Designing an antibody Fv against an Alteromonadaceae acyl-CoA thioesterase

This site on an acyl-CoA thioesterase from Alteromonadaceae posed an awkward chemical problem: it offered little hydrophobic surface, and that surface lay among charged groups. Its strands carried isoleucine and valine alongside glutamate, arginine and lysine, while its loops included a basic N-terminus and a polar stretch of glutamine, serine, glycine and aspartate. A binder had to cover the nonpolar parts without stripping water from charges it could not pair.

Target sequence: MKRVALNYNIPFFDVDSYRVVWHGNYPKYLEMSRCALLNDIGCPYGVMEEHGFFFPIVDLQVKYVKPLVFEQKIIIESYLVEWKNRLKINYVIRDQQSGDICTKAKSTQFAVAMAERITQYEMPAFVVDAVNAWMKKDD

Starting Fv: VH: EVQLQQSGAELVRPGALVKLSCKASGFTSDDYTIHWVKQRPEQGLEWIGWIIPASGVAIYDPRFRGKASITADTSSNTAYLQLSSLTSEDAAVYYCATVDEERSDTLAYWGQGTTLTVSA VL: DIQMTQSPSSLFASLGGKVTITCKASQDIRNKVAWFQHKPGKGPRLLIHYASTLQPGIPSRFSGSGSGRDYSFSISNLEPEDIATYYCLQYYKGFTFGGGTKLEIK

Backbone model:
């Protein structure tokens, strides 16, 4: 599956007194990559809102393989797994110098119609169409 | 089992450009990396860089920036090493290699090598 | 960048003998050192990783040791098939090969 990648340098205020990233900062890293992915697809959150939909995170799983530390240069990758009923995204965080995988993660989002406040069983057509067009751009 | 199959020997002129390939198979996921290594008999082994084929992110040894370009095509599971402005110093055997994902975190699997000859 | 200084650059030894090759890193590499055998016409062969861990299928006459910045690799009971060039590789931060050691047997 096509991946979007983002470079990030771990700053001092992401880490604890042992200079290890506090686990509460990981969703922030995932969100940065998710926003980059959705933007590349043509469905950033602003576009989703314009179509009248809200996409809450309903599940988030993080596996901490190796700790991240102060001044570490990392690569944050994200890619789509499902977009028919749920928006499911997988993530990989790597050390930039070695390529070692440090973190694996997964998120799940539902579409919610804003006016009716009704959870959608299927992804809205504009999301599915944008994904299909995005996948064809590199063929 | 992981296998790396490299393209055949190349004979090229000085100043030209060449693109070497490394086809990967036997991986259990798209998380793998492909490394490129240059070998000259009197200079030993030199690490050039690596790529994450799934994302296209490539990292280079500073000595090879401007000389080497590493790319990949995920549809064919093939990584490429492009060398530009060729000189006699680029004549070498080039290897692709990959890290053992589960055990050593080091270059455990290697291609057979591609000989590059640069002659007028 | 981490530098790897490998010594000696060449060795002559007798069949059945023992040789030792060293690599010194410019900084602590946390045992992230590998040792390779390279013969003409073939890709390098991983012998040892993580300073002392022998790869499956590699004879026990190959061994490695060390810590911090200083690492050693030894071959005992030398056989004719051991004629090759040997390299260390640090993989702690980036990837850096040592200069190599050409082993010849008399």
């Amino acid at each position: 599956m096509k991946r979007v990648a983002l470079n990030y340098n771990i700053p001092f205020f992401d880490v604890d007194s042992y200079r290890v990233v506090w686990h509460g900062n990981y969703p922030k890293y995932l969100e940065m990559s998710r926003c980059a992915l959705l933007n590349d697809i043509g469905c950033p959150y602003g576009v989703m809102e314009e179509h009248g939909f809200f996409f809450p995170i309903v599940d988030l799983q993080v596996k901490y393989v190796k700790p991240l530390v102060f001044e570490q240069k990392i690569i944050i990758e994200s890619y789509l797994v499902e977009w028919k009923n749920r928006l499911k995204i997988n993530y990989v965080i790597r050390d930039q110098q070695s390529g070692d995988i440090c973190t694996k993660a997964k998120s799940t989002q539902f579409a919610v119609a804003m006016a009716e406040r009704i959870t959608q069983y299927e992804m809205p057509a504009f999301v599915v169409d944008a994904v299909n067009a995005w996948m064809k751009k590199d063929d | 089992e992981v296998q790396l199959q490299q393209s055949g020997a190349e004979l090229v002129r000085p100043g030209a450009l060449v693109k070497l390939s490394c086809k990967a198979s036997g991986f259990t996921s798209d998380d793998y990396t492909i490394h490129w290594v240059k070998q000259r008999p009197e200079q030993g082994l030199e690490w050039i860089g690596w790529i994450i084929p799934a994302s296209g992110v490539a990292i280079y040894d500073p000595r090879f920036r401007g000389k080497a370009s590493i790319t990949a095509d995920t549809s064919s599971n093939t990584a490429y090493l492009q060398l530009s402005s060729l000189t006699s110093e680029d004549a070498a055997v080039y290897y692709c290699a990959t890290v053992d994902e589960e055990r050593s975190d080091t270059l455990a699997y290697w291609g057979q090598g591609t000989t590059l000859t640069v002659s007028a | 960048d981490i530098q790897m200084t490998q010594s000696p650059s060449s060795l002559f030894a007798s069949l059945g003998g023992k040789v030792t090759i060293t690599c010194k890193a410019s900084q602590d590499i946390r045992n992230k050192v590998a040792w390779f055998q390279h013969k003409p016409g073939k890709g390098p062969r991983l012998l040892i990783h993580y300073a002392s861990t022998l790869q499956p299928g590699i004879p026990s006459r190959f061994s490695g040791s060390g810590s911090g910045r200083d690492y050693s690799f030894s071959i005992s009971n030398l056989e004719p098939e051991d004629i090759a060039t040997y390299y260390c590789l640090q993989y702690y931060k980036g990837f850096t090969f040592g200069g190599g050691t050409k082993l010849e047997i008399k």

All the structures and binding outcomes described here were predicted by computation, and none was measured. Residues are numbered sequentially along each chain, not by an antibody scheme, and binder residues are labelled VH or VL.

In the starting model, CDR-H2 lay across target Ile75, Glu77 and Arg94, and VH Asp31 in CDR-H1 formed salt bridges with target Arg3 and Lys104. CDR-H3 and CDR-L3 sat beside the target loop running from Gln96 to Ile101. In each round, a script made a substitution in the best design so far.

1. VH Asp105Tyr, in CDR-H3, was predicted to impair binding. The aspartate had formed a salt bridge with target Lys66, although it also sat near the like charge of target Asp100. Tyrosine only grazed those residues. Removing the possible repulsion apparently did not make up for losing the ion pair, and the ring found no real packing in exchange. The aspartate stayed.

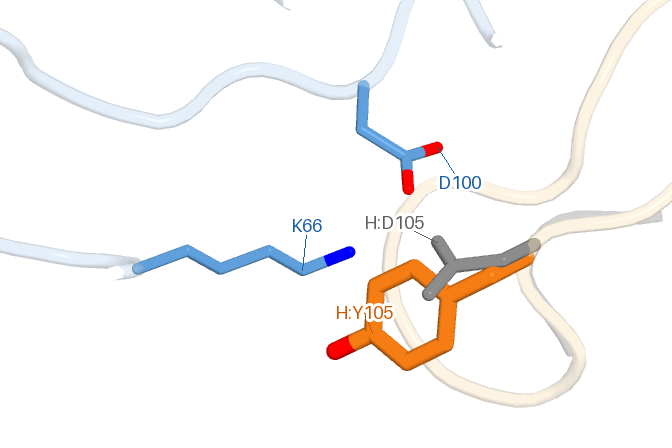
VH Asp105Tyr, with the old side chain in gray, the new one in orange, and target Lys66 and Asp100 in blue. These views use one predicted model apiece and draw its polar contacts as dashes; the text follows the consensus of the predictions, so the two can differ.

2. VL Phe95Thr, in CDR-L3, was predicted to be very harmful. The phenylalanine had rested against target Ser98, and with threonine the Fv could no longer be placed reliably on the target. A broad ring can lie against even a polar loop, and a short, branched side chain probably could not reach as far. The ring may also have supported the neighbouring antibody loops. The starting design was retained.

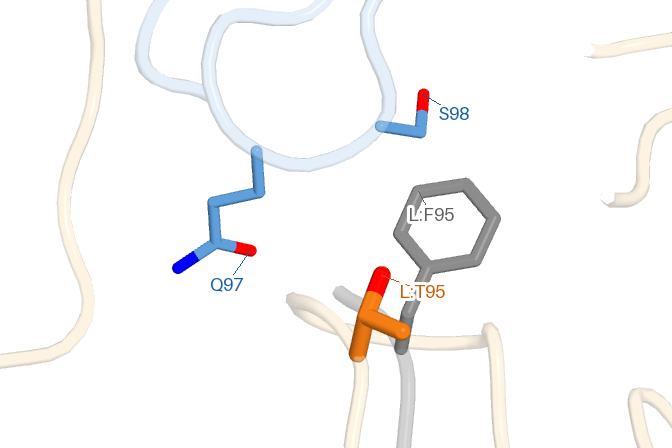
VL Phe95Thr beside target Gln97 and Ser98.

3. With VH Ala54Phe, in CDR-H2, binding was predicted to improve. Alanine had packed only against target Arg3. Phenylalanine packed against both Met1 and Arg3, and its backbone hydrogen-bonded to the backbone of Arg3. Elsewhere, VL Lys32 gained a salt bridge with target Asp100. Methionine and the long side chain of arginine both make good partners for an aromatic ring, so fuller coverage of the target's N-terminus was a likely reason for the gain. This became the best design so far.

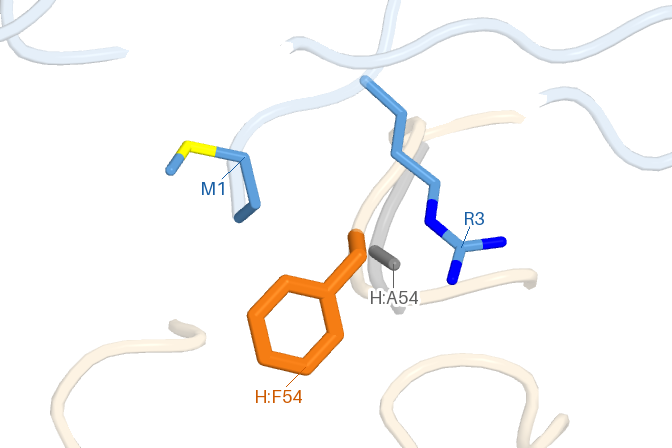
VH Ala54Phe with target Met1 and Arg3.

4. At the same position, VH Phe54Gly was predicted to impair binding severely. Glycine made only glancing contact with target Met1, Lys2 and Arg3, and the backbone hydrogen bond disappeared. VH Asp30 also lost its hydrogen bond to the target Met1 backbone, and VH Ser55 lost its hydrogen bond and packing with target Glu77. Removing the ring while making the backbone more flexible probably loosened this whole corner. Phenylalanine was kept.

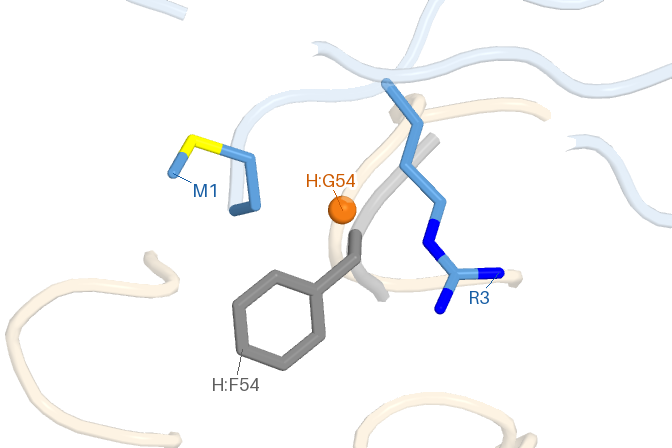
VH Phe54Gly next to target Met1 and Arg3.

5. VH Ser55Thr, one residue further along CDR-H2, was predicted to be harmful. Serine had packed against target Arg3 and Glu77 and hydrogen-bonded to Glu77. Threonine kept that packing and reached target Ala5 as well, but the hydrogen bond was gone, and VH Trp50 no longer packed against target Ile75. The extra methyl group may have turned the hydroxyl away from the carboxylate and nudged the loop. Serine remained.

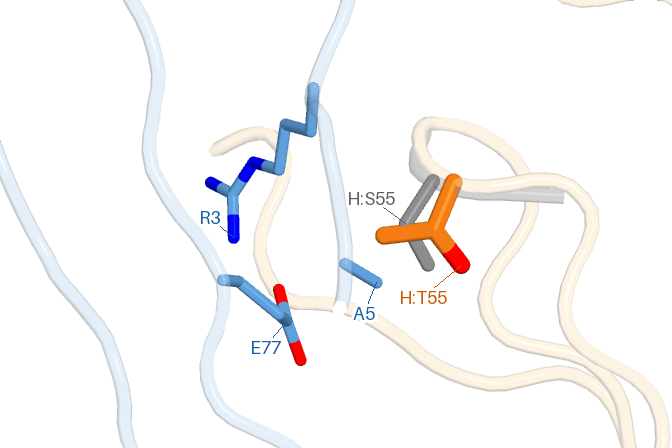
VH Ser55Thr among target Arg3, Ala5 and Glu77.

6. VH Ile59Val, also in CDR-H2, was predicted to be harmless, leaving binding about the same. Isoleucine had packed against target Gln96, which the shorter valine scarcely reached, and VL Lys93 lost its contact with target Gln97. This suggested that packing on these flexible glutamines contributed little. With no gain from the change, isoleucine stayed.

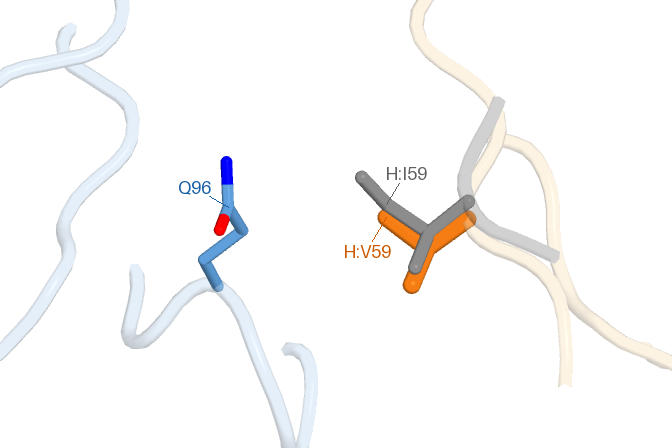
VH Ile59Val beside target Gln96.

7. For VH Trp50Thr, at the start of CDR-H2, the prediction was a large impairment of binding. Tryptophan had packed against target Ile75 and Gly99, spanning the strand and the polar loop. The threonine variant gave no dependable model of the complex. Glycine leaves its backbone open to a flat ring, and threonine was presumably much too small to fill the space between it and the isoleucine. The substitution was discarded.

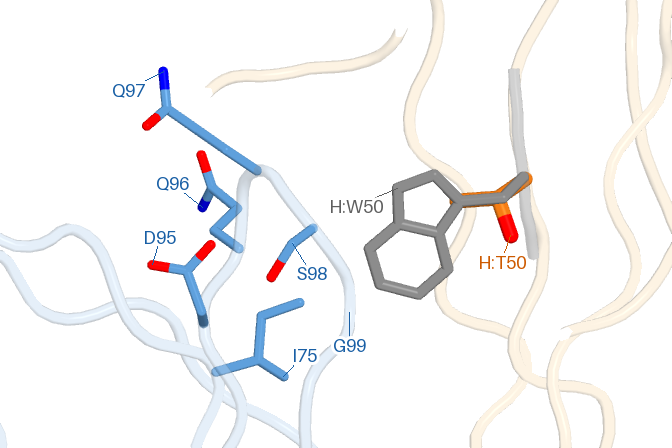
VH Trp50Thr laid onto the earlier design's pose, with target Ile75 and Asp95 through Gly99.

8. VH Asp30Trp, in CDR-H1, was predicted to do serious harm. Aspartate had hydrogen-bonded to the backbone of target Met1, while its own backbone bonded to target Arg3. With tryptophan, the binding arrangement became too uncertain to read contacts from. An indole cannot accept a hydrogen bond as a carboxylate does, and its bulk may have crowded the target's N-terminus. Aspartate was retained.

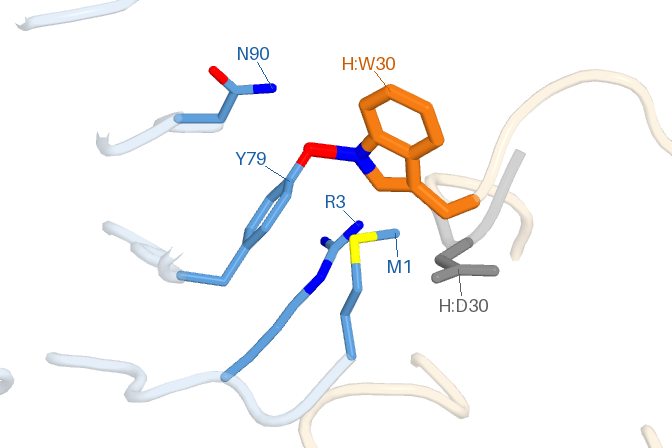
VH Asp30Trp with target Met1, Arg3, Tyr79 and Asn90.

9. VH Asp30Glu was predicted to make little difference to binding. Glutamate preserved the hydrogen bonds to target Met1 and Arg3. Taken with round 8, this suggested that the position accepted a carboxylate of either length. The salt bridge from VL Lys32 to target Asp100 vanished at no evident cost, so it was probably not the main source of the gain in round 3. The best design so far kept its aspartate.

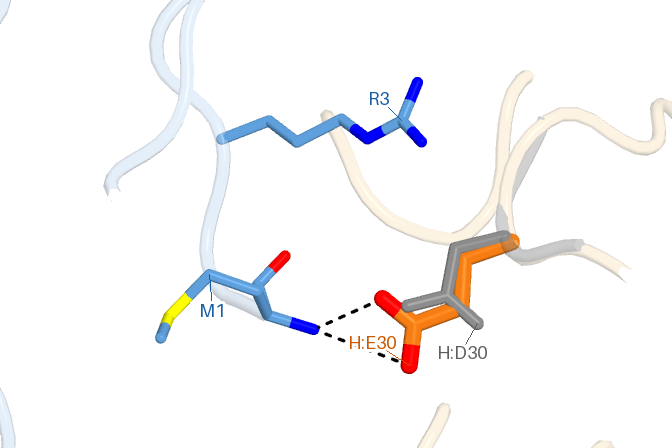
VH Asp30Glu near target Met1 and Arg3.

10. VH Val99Arg, in CDR-H3, was predicted to be helpful. Valine had made no consistent contact with the target. Arginine reached the polar loop, forming a salt bridge with target Asp100 and a hydrogen bond to the backbone of target Ser98. A loop presenting carbonyls next to a carboxylate is a natural match for a guanidinium group, which supplies both positive charge and hydrogen-bond donors. That match probably explained the gain, and arginine was carried forward with VH Phe54.

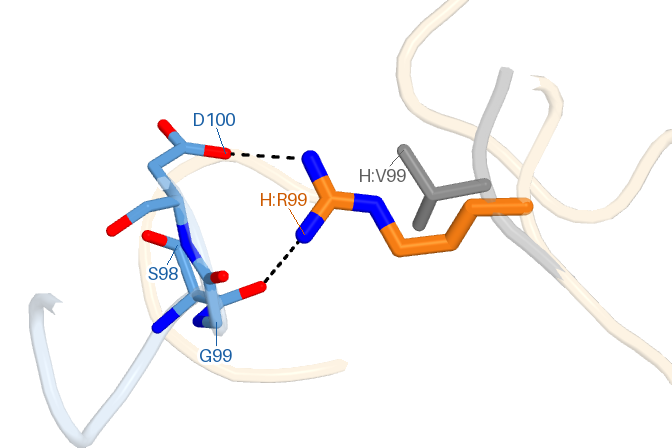
VH Val99Arg alongside target Ser98, Gly99 and Asp100.

11. VH Arg99Thr was then predicted to impair binding. Like the original valine, threonine had no lasting contact with the target, so the links to target Ser98 and Asp100 were lost. VH Asp105 regained its salt bridge with target Lys66, which did not compensate. Both short side chains fared worse than arginine, pointing to a need for reach and probably charge. Arginine stayed.

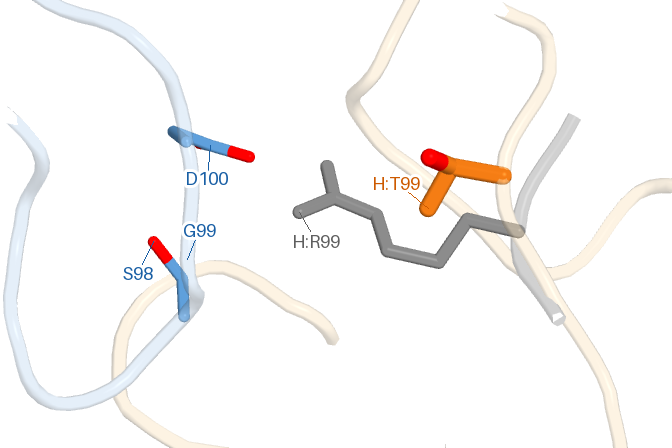
VH Arg99Thr with target Ser98, Gly99 and Asp100.

12. With VH Ile52Lys, in CDR-H2, binding was predicted to be badly impaired. Isoleucine had packed against target Ile75, Glu77 and Arg94 in the middle of the site, and the lysine variant yielded no trustworthy placement. A nearby glutamate can make lysine look attractive, but here its charge would probably have been partly buried next to an isoleucine and an arginine. Lysine was not kept.

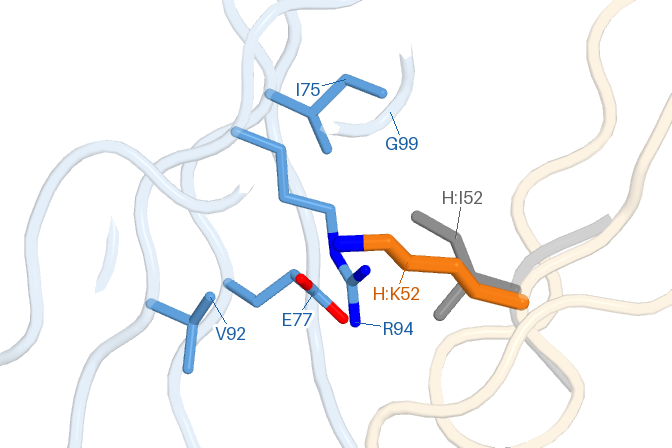
VH Ile52Lys overlaid on the earlier design's pose, with target Ile75, Glu77, Val92, Arg94 and Gly99.

13. VH Trp50Ala was predicted to be highly harmful. In the best design so far, the tryptophan lay against target Gly99, and with alanine no convincing complex emerged. Since polar threonine and nonpolar alanine gave the same kind of result, loss of the large ring was the likelier cause than the polarity of its replacement. Tryptophan remained.

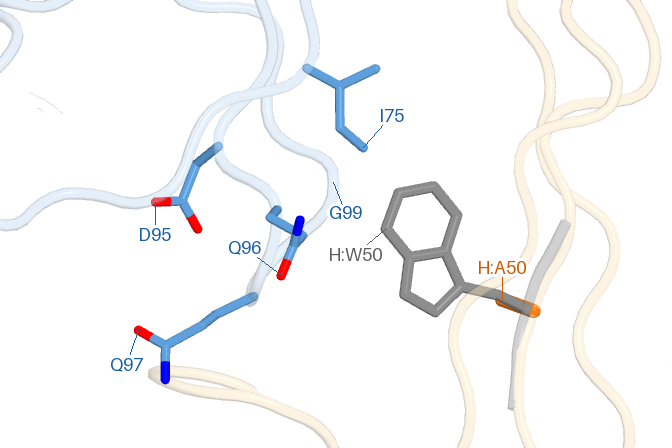
VH Trp50Ala placed on the earlier design's pose, with target Ile75, Asp95, Gln96, Gln97 and Gly99.

14. VH Ala108Asp, near the end of CDR-H3, was predicted to be neutral for binding. Neither side chain engaged the target consistently, which probably explained why a new charge was tolerated. VH Arg99 lost its hydrogen bond to the target Ser98 backbone, hinting that the arginine's benefit did not depend on that bond alone. The substitution was not carried forward.

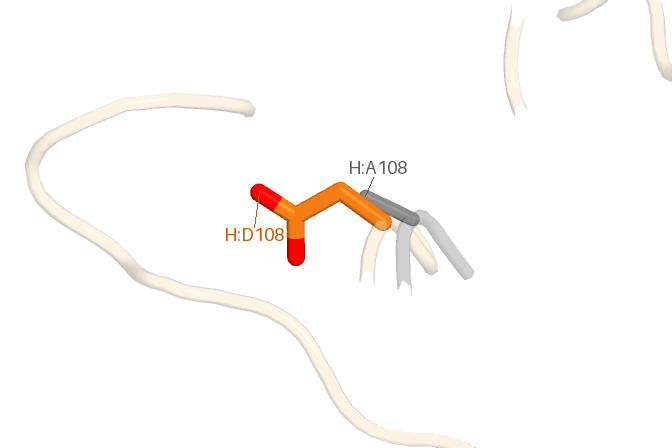
VH Ala108Asp, with no target residue close enough to be drawn.

15. VH Ile52Leu was predicted to improve binding. Leucine packed against target Ile75, Glu77 and Arg94, just as isoleucine had, while VH Asp31 lost its packing against target Ile101. These contacts did not explain the gain. Leucine branches further from the backbone and may simply have fitted better, while staying uncharged, unlike the lysine of round 12. This became the best design so far.

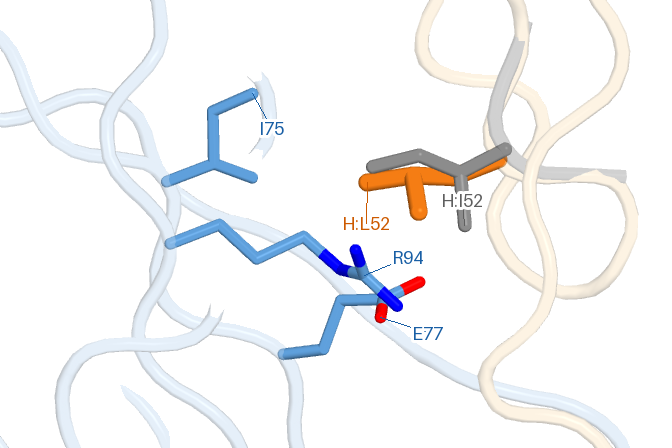
VH Ile52Leu among target Ile75, Glu77 and Arg94.

16. VH Ile59Tyr was predicted to be harmful. Isoleucine by now packed against target Ile75 as well as Gln96, whereas tyrosine lay against Gln96 and Gln97. VH Trp50 gained a hydrogen bond to the target Gln97 backbone and packing against target Ser98. However, VH Leu52 lost its packing with target Ile75 and Glu77, and VH Val57 also came away from Ile75. The larger ring seemed to shift CDR-H2 toward the polar loop at the expense of more valuable packing on the strand. Isoleucine was retained.

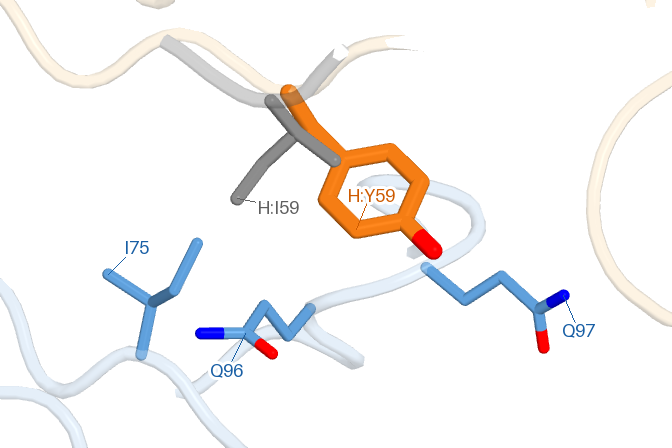
VH Ile59Tyr with target Ile75, Gln96 and Gln97.

The best design overall came from round 15 and carried VH Ile52Leu/Ala54Phe/Val99Arg, with VL unchanged. It was predicted to bind far better than the starting Fv, and its interface was modelled with confidence.

Final Fv: VH: EVQLQQSGAELVRPGALVKLSCKASGFTSDDYTIHWVKQRPEQGLEWIGWILPFSGVAIYDPRFRGKASITADTSSNTAYLQLSSLTSEDAAVYYCATRDEERSDTLAYWGQGTTLTVSA VL: DIQMTQSPSSLFASLGGKVTITCKASQDIRNKVAWFQHKPGKGPRLLIHYASTLQPGIPSRFSGSGSGRDYSFSISNLEPEDIATYYCLQYYKGFTFGGGTKLEIK

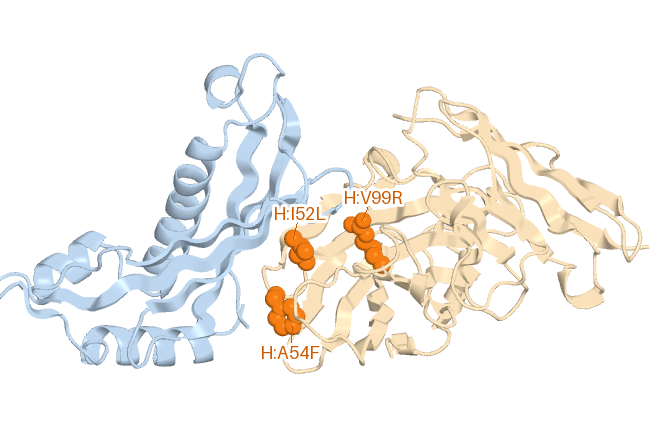
The whole final complex, with the target in pale blue, the binder in pale orange, and the side chains of VH Ile52Leu/Ala54Phe/Val99Arg as orange spheres.

For this target, the predictions favored a nonpolar CDR-H2 core over target Ile75. That meant a large ring at VH 50 reaching to target Gly99, an uncharged aliphatic side chain at VH 52, where leucine did best, and a modest one such as isoleucine or valine at VH 59. At the target's N-terminus they favored an aromatic ring at VH 54 against Met1 and Arg3, with aspartate or glutamate at VH 30. Nearby, a small hydroxyl at VH 55 suited target Glu77. VH Asp31 kept its salt bridges with target Arg3 and Lys104 in the final model, and VH Val57 still packed on target Ile75, but neither was varied.

Along the polar loop, the predictions favored arginine at VH 99 for target Asp100 and the adjacent backbone, and phenylalanine at VL 95 against target Ser98. Aspartate was preferred to tyrosine at VH 105 in the starting design, although its salt bridge was absent from the final model. The predictions argued against shrinking the rings at VH 50, VH 54 or VL 95, putting lysine into the core at VH 52, branching the side chain at VH 55, or adding aromatic bulk at VH 30 or VH 59.